# Reading a nanobody interface, one replacement at a time

The starting design is a nanobody of 112 residues, modeled against a bacterial sequence from the phage baseplate plug family.

Target: MEINIIDLKSSDIPCRKKLTIKDETFLLDIKYRGYDERLVVDLYDEFENILGVGEKLVFGVPVFYYMLFDTKGNYNAKFPKQYIIPWSEDGKEKEINLENLGKEWFLGIFDI

Starting design: EVQLVESGGGLVQAGGSLRLSCVASGIDVESSTLAWYRQPPGNERDWVATIILLFIDYADSVKGRFTVSRDNAKNTLYLQMNSLEPEDTATYYCWDRREDIWGQGTLVTVSS

Predicted complex (target, then binder):
Amino acid sequence: MEINIIDLKSSDIPCRKKLTIKDETFLLDIKYRGYDERLVVDLYDEFENILGVGEKLVFGVPVFYYMLFDTKGNYNAKFPKQYIIPWSEDGKEKEINLENLGKEWFLGIFDI
Amino acid sequence: EVQLVESGGGLVQAGGSLRLSCVASGIDVESSTLAWYRQPPGNERDWVATIILLFIDYADSVKGRFTVSRDNAKNTLYLQMNSLEPEDTATYYCWDRREDIWGQGTLVTVSS
């Protein structure tokens, strides 16, 4: 399994990461939302057009999963051609929180 | 060369159960985006379920009755079908997203 990791640690948050995925550039904003204590992301193309906003990070769930595929299973061509998934080194579920970012869990980039 | 081979189809009475297998070669089932589709007689293929790492999503019509699983040692994807209904009658296919490869299909017939 080939896993690239987005270089993030808790001291970086909030931040914007510029991602190159299959020769396409995306902007990923990572934020801590205090009222429900969740990490959330917004995703933009390279021209800052909105692809998705306010997605909560959940272990093992591809970011913006319900926007990636249409009802016939076709992939949304505007989205990155790899999954962004909260994951862990041993593949076992970890609490997705700010304190453990870069220690127990990370954002991984996975082949579709 | 990627190949997918489905098996386990057959005739079953309504309310019964059946487990389908999809044996893969040329890809690793563990790390691949795989899906089950079905094609009822005289109709288009319908999406049944998708698996991405540990994340599994099901069509509403099968949720709670069908379960997807993997055996990584056998490089095999499974579809456990319970509480079968005549409407589940179809040829079932497994599909690999990255290579856009389909298996040959396995026929499931559910009698009243």

Residues are numbered sequentially along each chain, without an antibody numbering scheme. All structures here are computed, and the effects on binding are estimates that no experiment has checked.

The nanobody leans heavily on CDR2, where I52, L53, L54 and F55 meet a largely hydrophobic target surface that includes P62, Y65, Y83, W87 and F110. Nearby, binder D57 hydrogen-bonds to target Y65. In CDR1, S31 touches target M1 and T33 hydrogen-bonds to target Y83. In CDR3, R97 reaches target F69, G73 and I112, while R98 forms a salt bridge with target D111.

Each candidate makes one replacement in the running best, initially this design, and is compared with it.

## 1. What does R97→W do in CDR3?

Prediction: The candidate is expected to be a stronger binder and becomes the running best.

Arginine lies against target F69 and I112 and hydrogen-bonds to the backbone of G73. Tryptophan keeps I112 and trades the others for target Y75 and Y83. A broad ring among tyrosines plausibly buries enough surface to outweigh the lost bond.

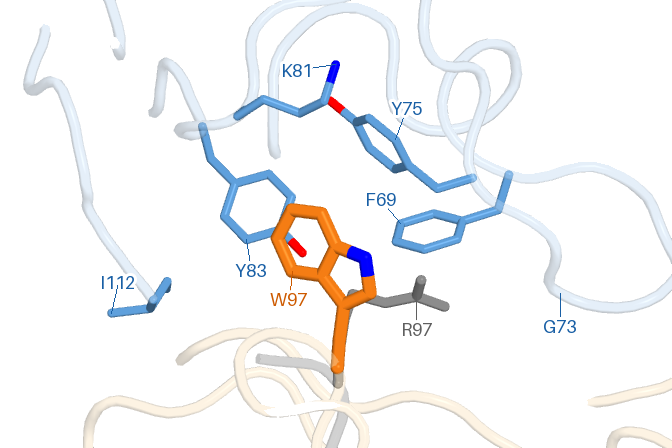
R97→W near target F69, G73, Y75, Y83 and I112, with the old side chain gray, the new one orange and target residues blue. Here and below, any dashes link polar atoms that lie close in one sampled model; the text goes by what most predictions agree on, which may be fewer bonds.

## 2. How does I52→M fare in CDR2?

Prediction: A much weaker binder is expected, so isoleucine stays.

I52 nestles against target P62, Y65 and Y83. With methionine, the complex cannot be modeled reliably. Both residues are hydrophobic, which suggests that a compact, branched shape matters here.

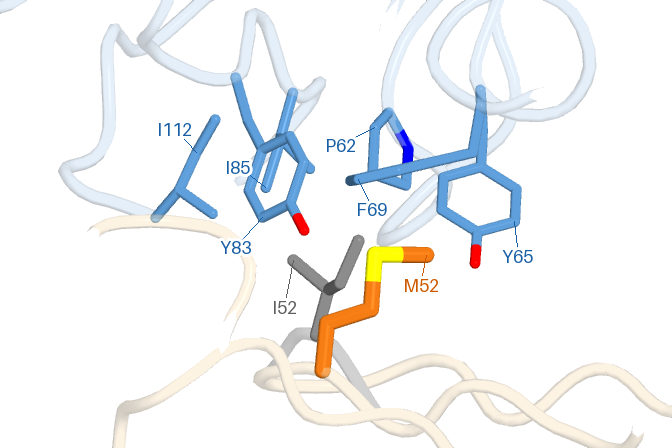
I52→M beside target P62, Y65 and Y83.

## 3. What follows from S31→R in CDR1?

Prediction: Binding is expected to be about the same, and the running best keeps serine.

Either side chain touches target M1. Arginine finds no partner for its charge, so its extra length seems to add little.

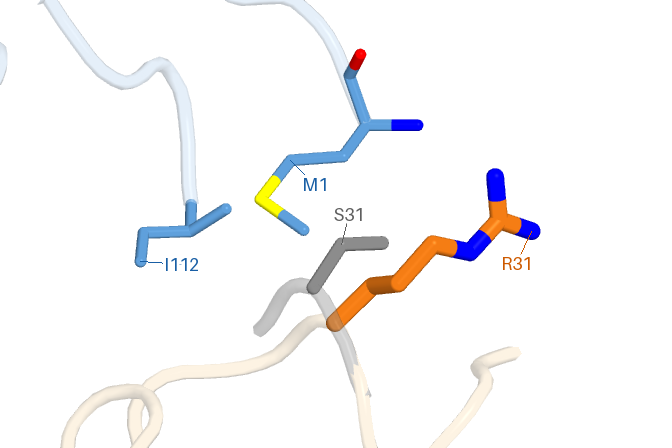
S31→R near target M1 and I112.

## 4. What happens with L54→I in CDR2?

Prediction: This one is expected to be a stronger binder, and I54 joins W97 in the running best.

Leucine contacts only target W87. Isoleucine keeps that contact and also meets the target loop at F59 and G60. Branching closer to the backbone apparently puts the same amount of hydrocarbon in a more useful place.

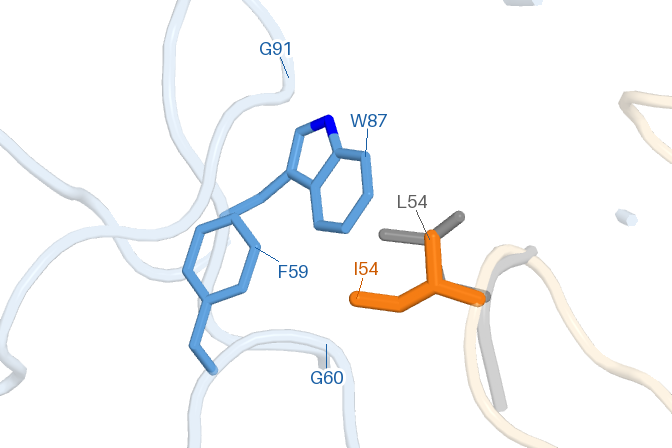
L54→I with target F59, G60 and W87.

## 5. What is the effect of I52→P?

Prediction: Proline is expected to make a much weaker binder and is dropped.

In the current model, I52 touches target I112 as well as P62, Y65 and Y83. The proline candidate has no dependable placement on the target. Its ring has less reach and constrains the backbone, and either could disturb CDR2.

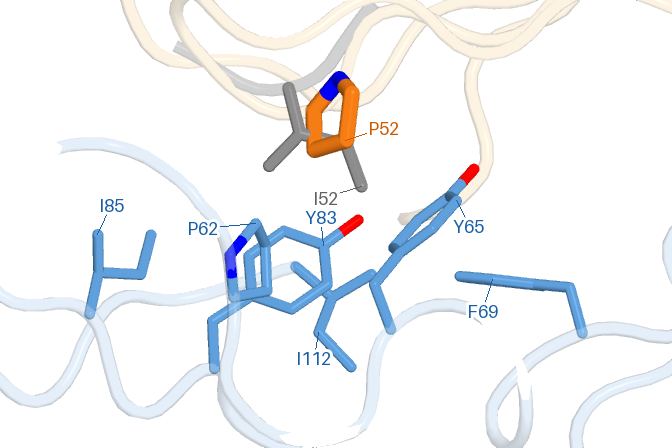
I52→P among target P62, Y65, Y83 and I112.

## 6. How does L53→I play out in CDR2?

Prediction: The candidate is expected to be a weaker binder, leaving leucine in place.

L53 now spans target M1, I85, W87, F110 and I112. Isoleucine retains only W87 and F110. Binder W97 and R98 gain hydrogen bonds to the target backbone, but framework Y37 loses its contacts with target K72 and G73. Leucine's more distant branch probably fills this site better, although the same swap helps next door.

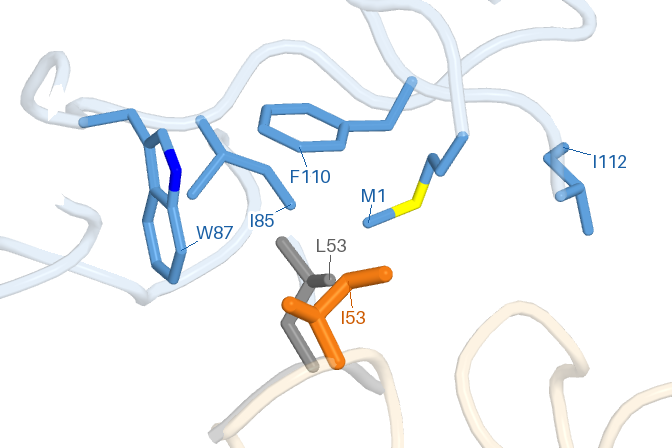
L53→I with target M1, I85, W87, F110 and I112.

## 7. Where does I52→T lead?

Prediction: The expectation is a much weaker binder, and the running best stands.

Threonine branches like isoleucine but is shorter and carries a hydroxyl. No convincing bound arrangement emerges. A likely difficulty is burying that polar group where isoleucine meets target P62, Y65, Y83 and I112.

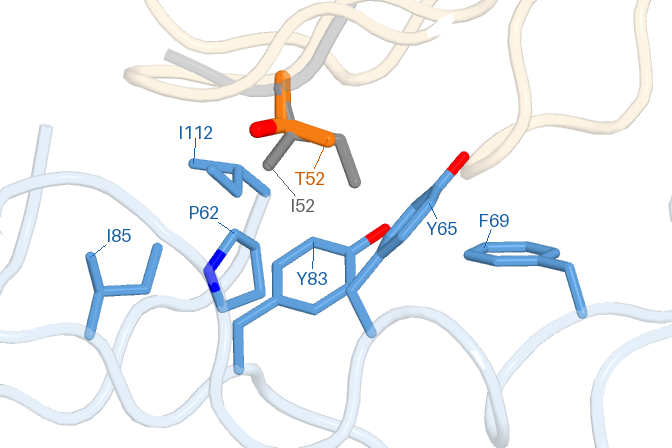
I52→T, laid onto the earlier design's pose, near target P62, Y65, Y83 and I112.

## 8. What about L53→V?

Prediction: Valine is expected to give a much weaker binder, so L53 remains.

Like isoleucine, it holds target W87 and F110 while losing M1, I85 and I112. The shifts elsewhere are similar too, and binder S31 also parts from target M1. The steeper decline is consistent with a smaller side chain leaving more space unfilled.

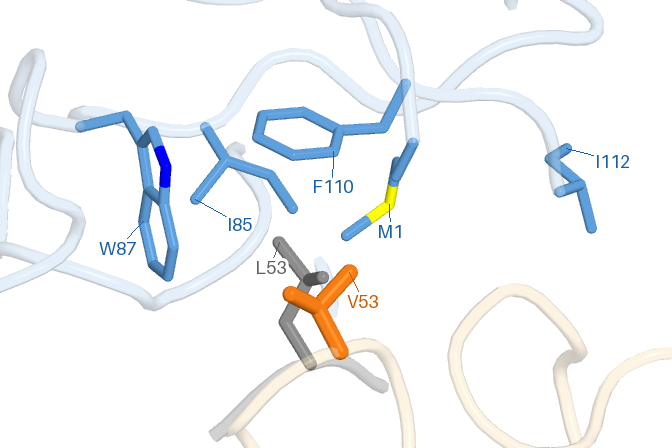
L53→V facing target M1, I85, W87, F110 and I112.

## 9. What comes of I52→V?

Prediction: A weaker binder is expected, and the replacement is set aside.

Valine preserves the contacts with target P62, Y83 and I112 but no longer reaches Y65. Staying branched and nonpolar may explain why it does better than threonine, while isoleucine's extra carbon appears to complete the fit.

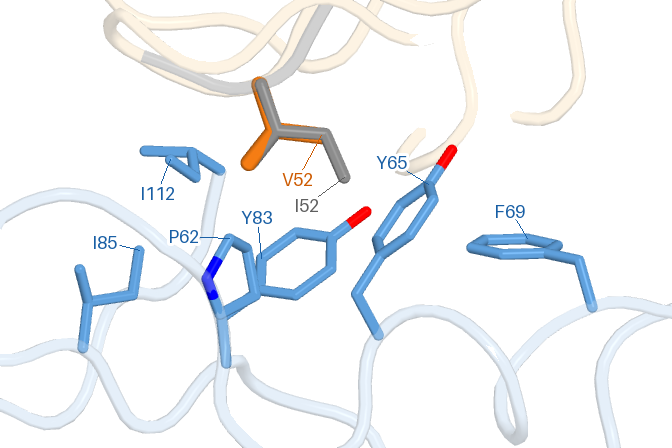
I52→V next to target P62, Y65, Y83 and I112.

## 10. What does T33→S do in CDR1?

Prediction: The result is expected to be a stronger binder. The running best now carries S33, I54 and W97.

Both residues rest against target Y83 and hydrogen-bond to it, so the direct contacts do not explain the gain. Elsewhere, binder W97 picks up target K81 and Q82, and binder Y37 shifts its packing from target K72 to G73. Binder I52 loses target I112, and L53 loses I85. Removing a methyl group may let the interface settle differently.

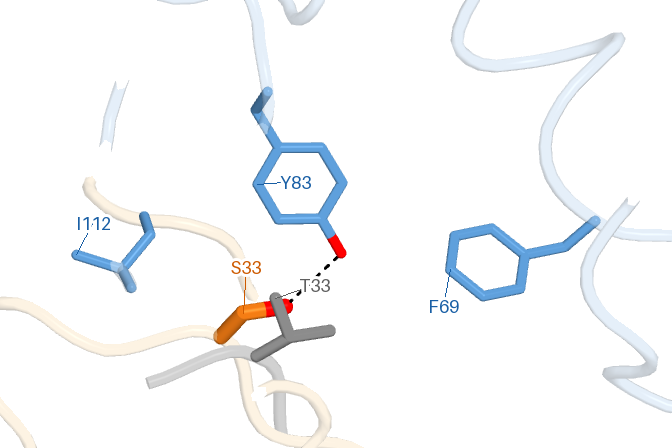
T33→S near target F69, Y83 and I112.

## 11. How does I52→L compare?

Prediction: Leucine is expected to yield a weaker binder and is not kept.

It retains target P62 and Y83 and adds I112, but loses Y65. Binder D57 also loses its hydrogen bond to Y65, which pairs with binder T50 instead. Together with valine's result, this suggests that holding Y65 is part of isoleucine's value.

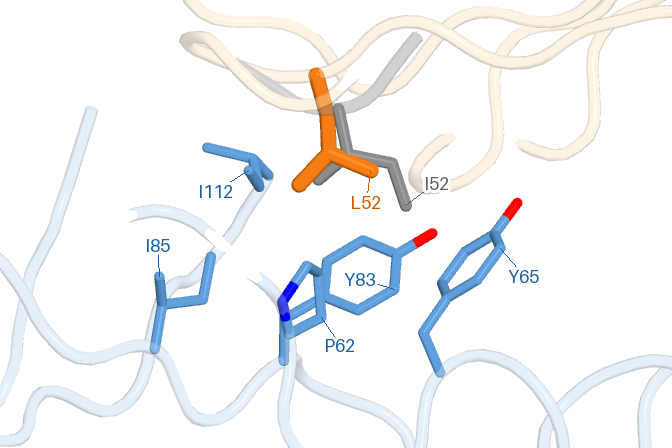
I52→L amid target P62, Y65, Y83 and I112.

## 12. What does W97→R do in this setting?

Prediction: Restoring arginine is expected to produce a much weaker binder, so tryptophan stays.

W97 now lies against target F69, Y75, K81, Q82 and Y83. Arginine keeps only F69 of these, returning to I112 and the G73 backbone, while binder Y37 loses its hydrogen bond to G73. The broad aromatic contact again seems worth more than arginine's polar one.

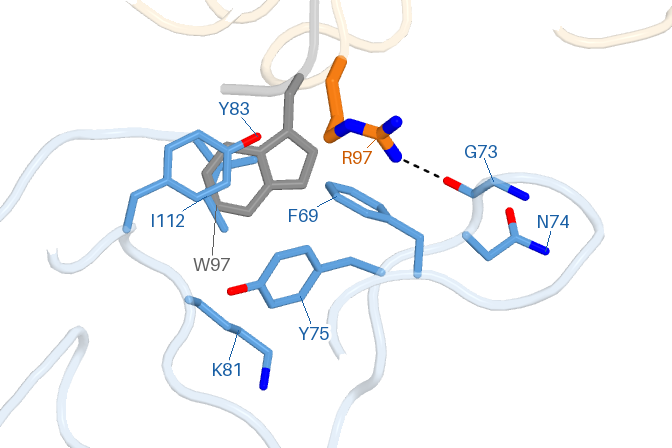
W97→R with target F69, G73, Y75, K81, Y83 and I112.

## 13. What happens with W97→P?

Prediction: This candidate is expected to be a much weaker binder, and W97 is retained.

Proline makes no lasting contact with the target patch that tryptophan covers. Hydrogen bonds from binder S33 to target Y83 and from binder R98 to the target D111 backbone also disappear. Lost bulk and a constrained CDR3 backbone could both contribute.

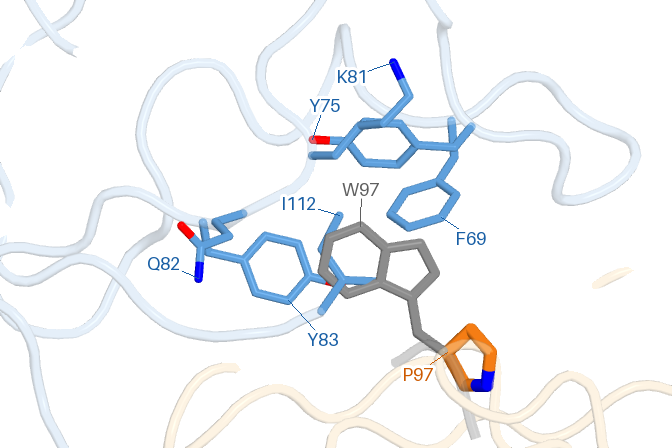
W97→P by target F69, Y75, K81, Q82 and Y83.

## 14. What is the effect of T50→G in CDR2?

Prediction: Essentially unchanged binding is expected, and the running best keeps threonine.

T50 only grazes target Y65, and glycine has no persistent target contact. There seems to be little to lose by removing this side chain.

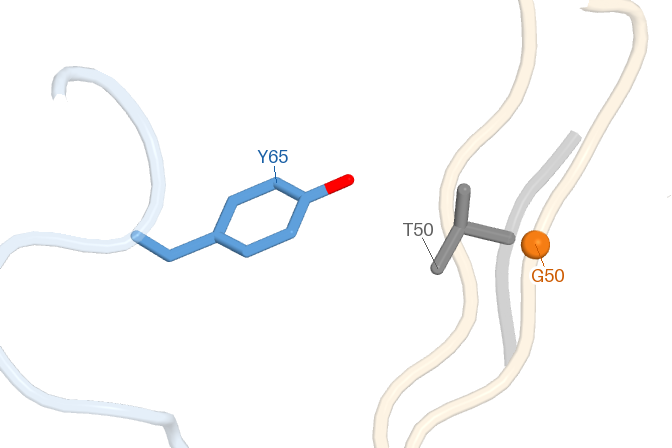
T50→G near target Y65.

## 15. How does L53→K fare?

Prediction: Lysine is expected to make a much weaker binder and is not carried forward.

L53 sits among target M1, W87, F110 and I112. With lysine, the model cannot place the nanobody with confidence. Burying a charge in these nonpolar surroundings would probably be costly.

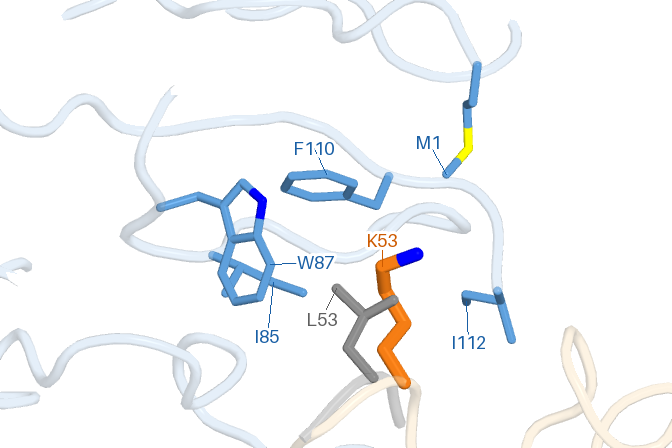
L53→K with target M1, W87, F110 and I112.

## 16. What follows from I52→W?

Prediction: A much weaker binder is expected, so isoleucine remains.

The tryptophan candidate has no trustworthy bound structure. Its large ring may simply not fit the space that isoleucine occupies beside target P62, Y65 and Y83.

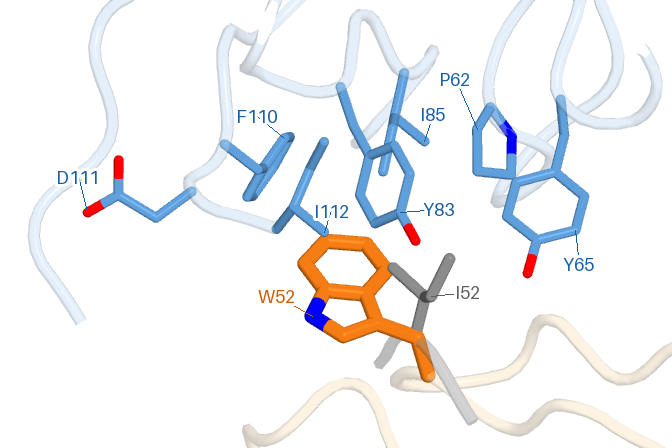
I52→W beside target P62, Y65 and Y83.

## What this target wants

The overall best is candidate 10, combining R97→W, L54→I and T33→S. It is expected to be a much stronger binder than the starting design, and its interface is modeled with confidence.

Final design: EVQLVESGGGLVQAGGSLRLSCVASGIDVESSSLAWYRQPPGNERDWVATIILIFIDYADSVKGRFTVSRDNAKNTLYLQMNSLEPEDTATYYCWDWREDIWGQGTLVTVSS

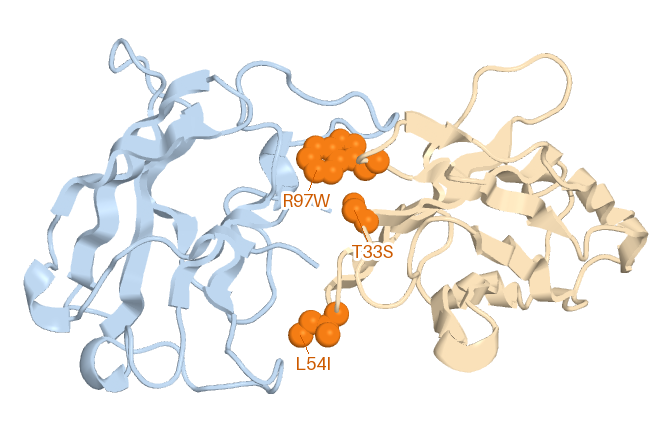
The final complex, with the target pale blue, the binder pale orange and side chains that differ from the start as orange spheres.

The predictions favor closely fitted hydrophobic side chains in the binder's CDR2: isoleucine at 52 against target P62, Y65 and Y83, leucine at 53 against target W87, F110 and their neighbors, and isoleucine at 54 reaching target F59 and G60. In CDR3, they favor tryptophan at 97, spread across the target's F69, Y75 and Y83. In CDR1, they prefer a small hydroxyl-bearing serine at 33, bonded to target Y83.

Binder Y37, F55, D57 and R98 also contact the target, but their preferences are untested. Positions 31 and 50 tolerate the replacements tried, without gain.

The models argue against shrinking, enlarging, reshaping or adding polarity to I52, against early branching or a positive charge at 53, and against arginine or proline at 97. Even leucine and isoleucine are not interchangeable: the predicted preference switches between them from one CDR2 position to the next.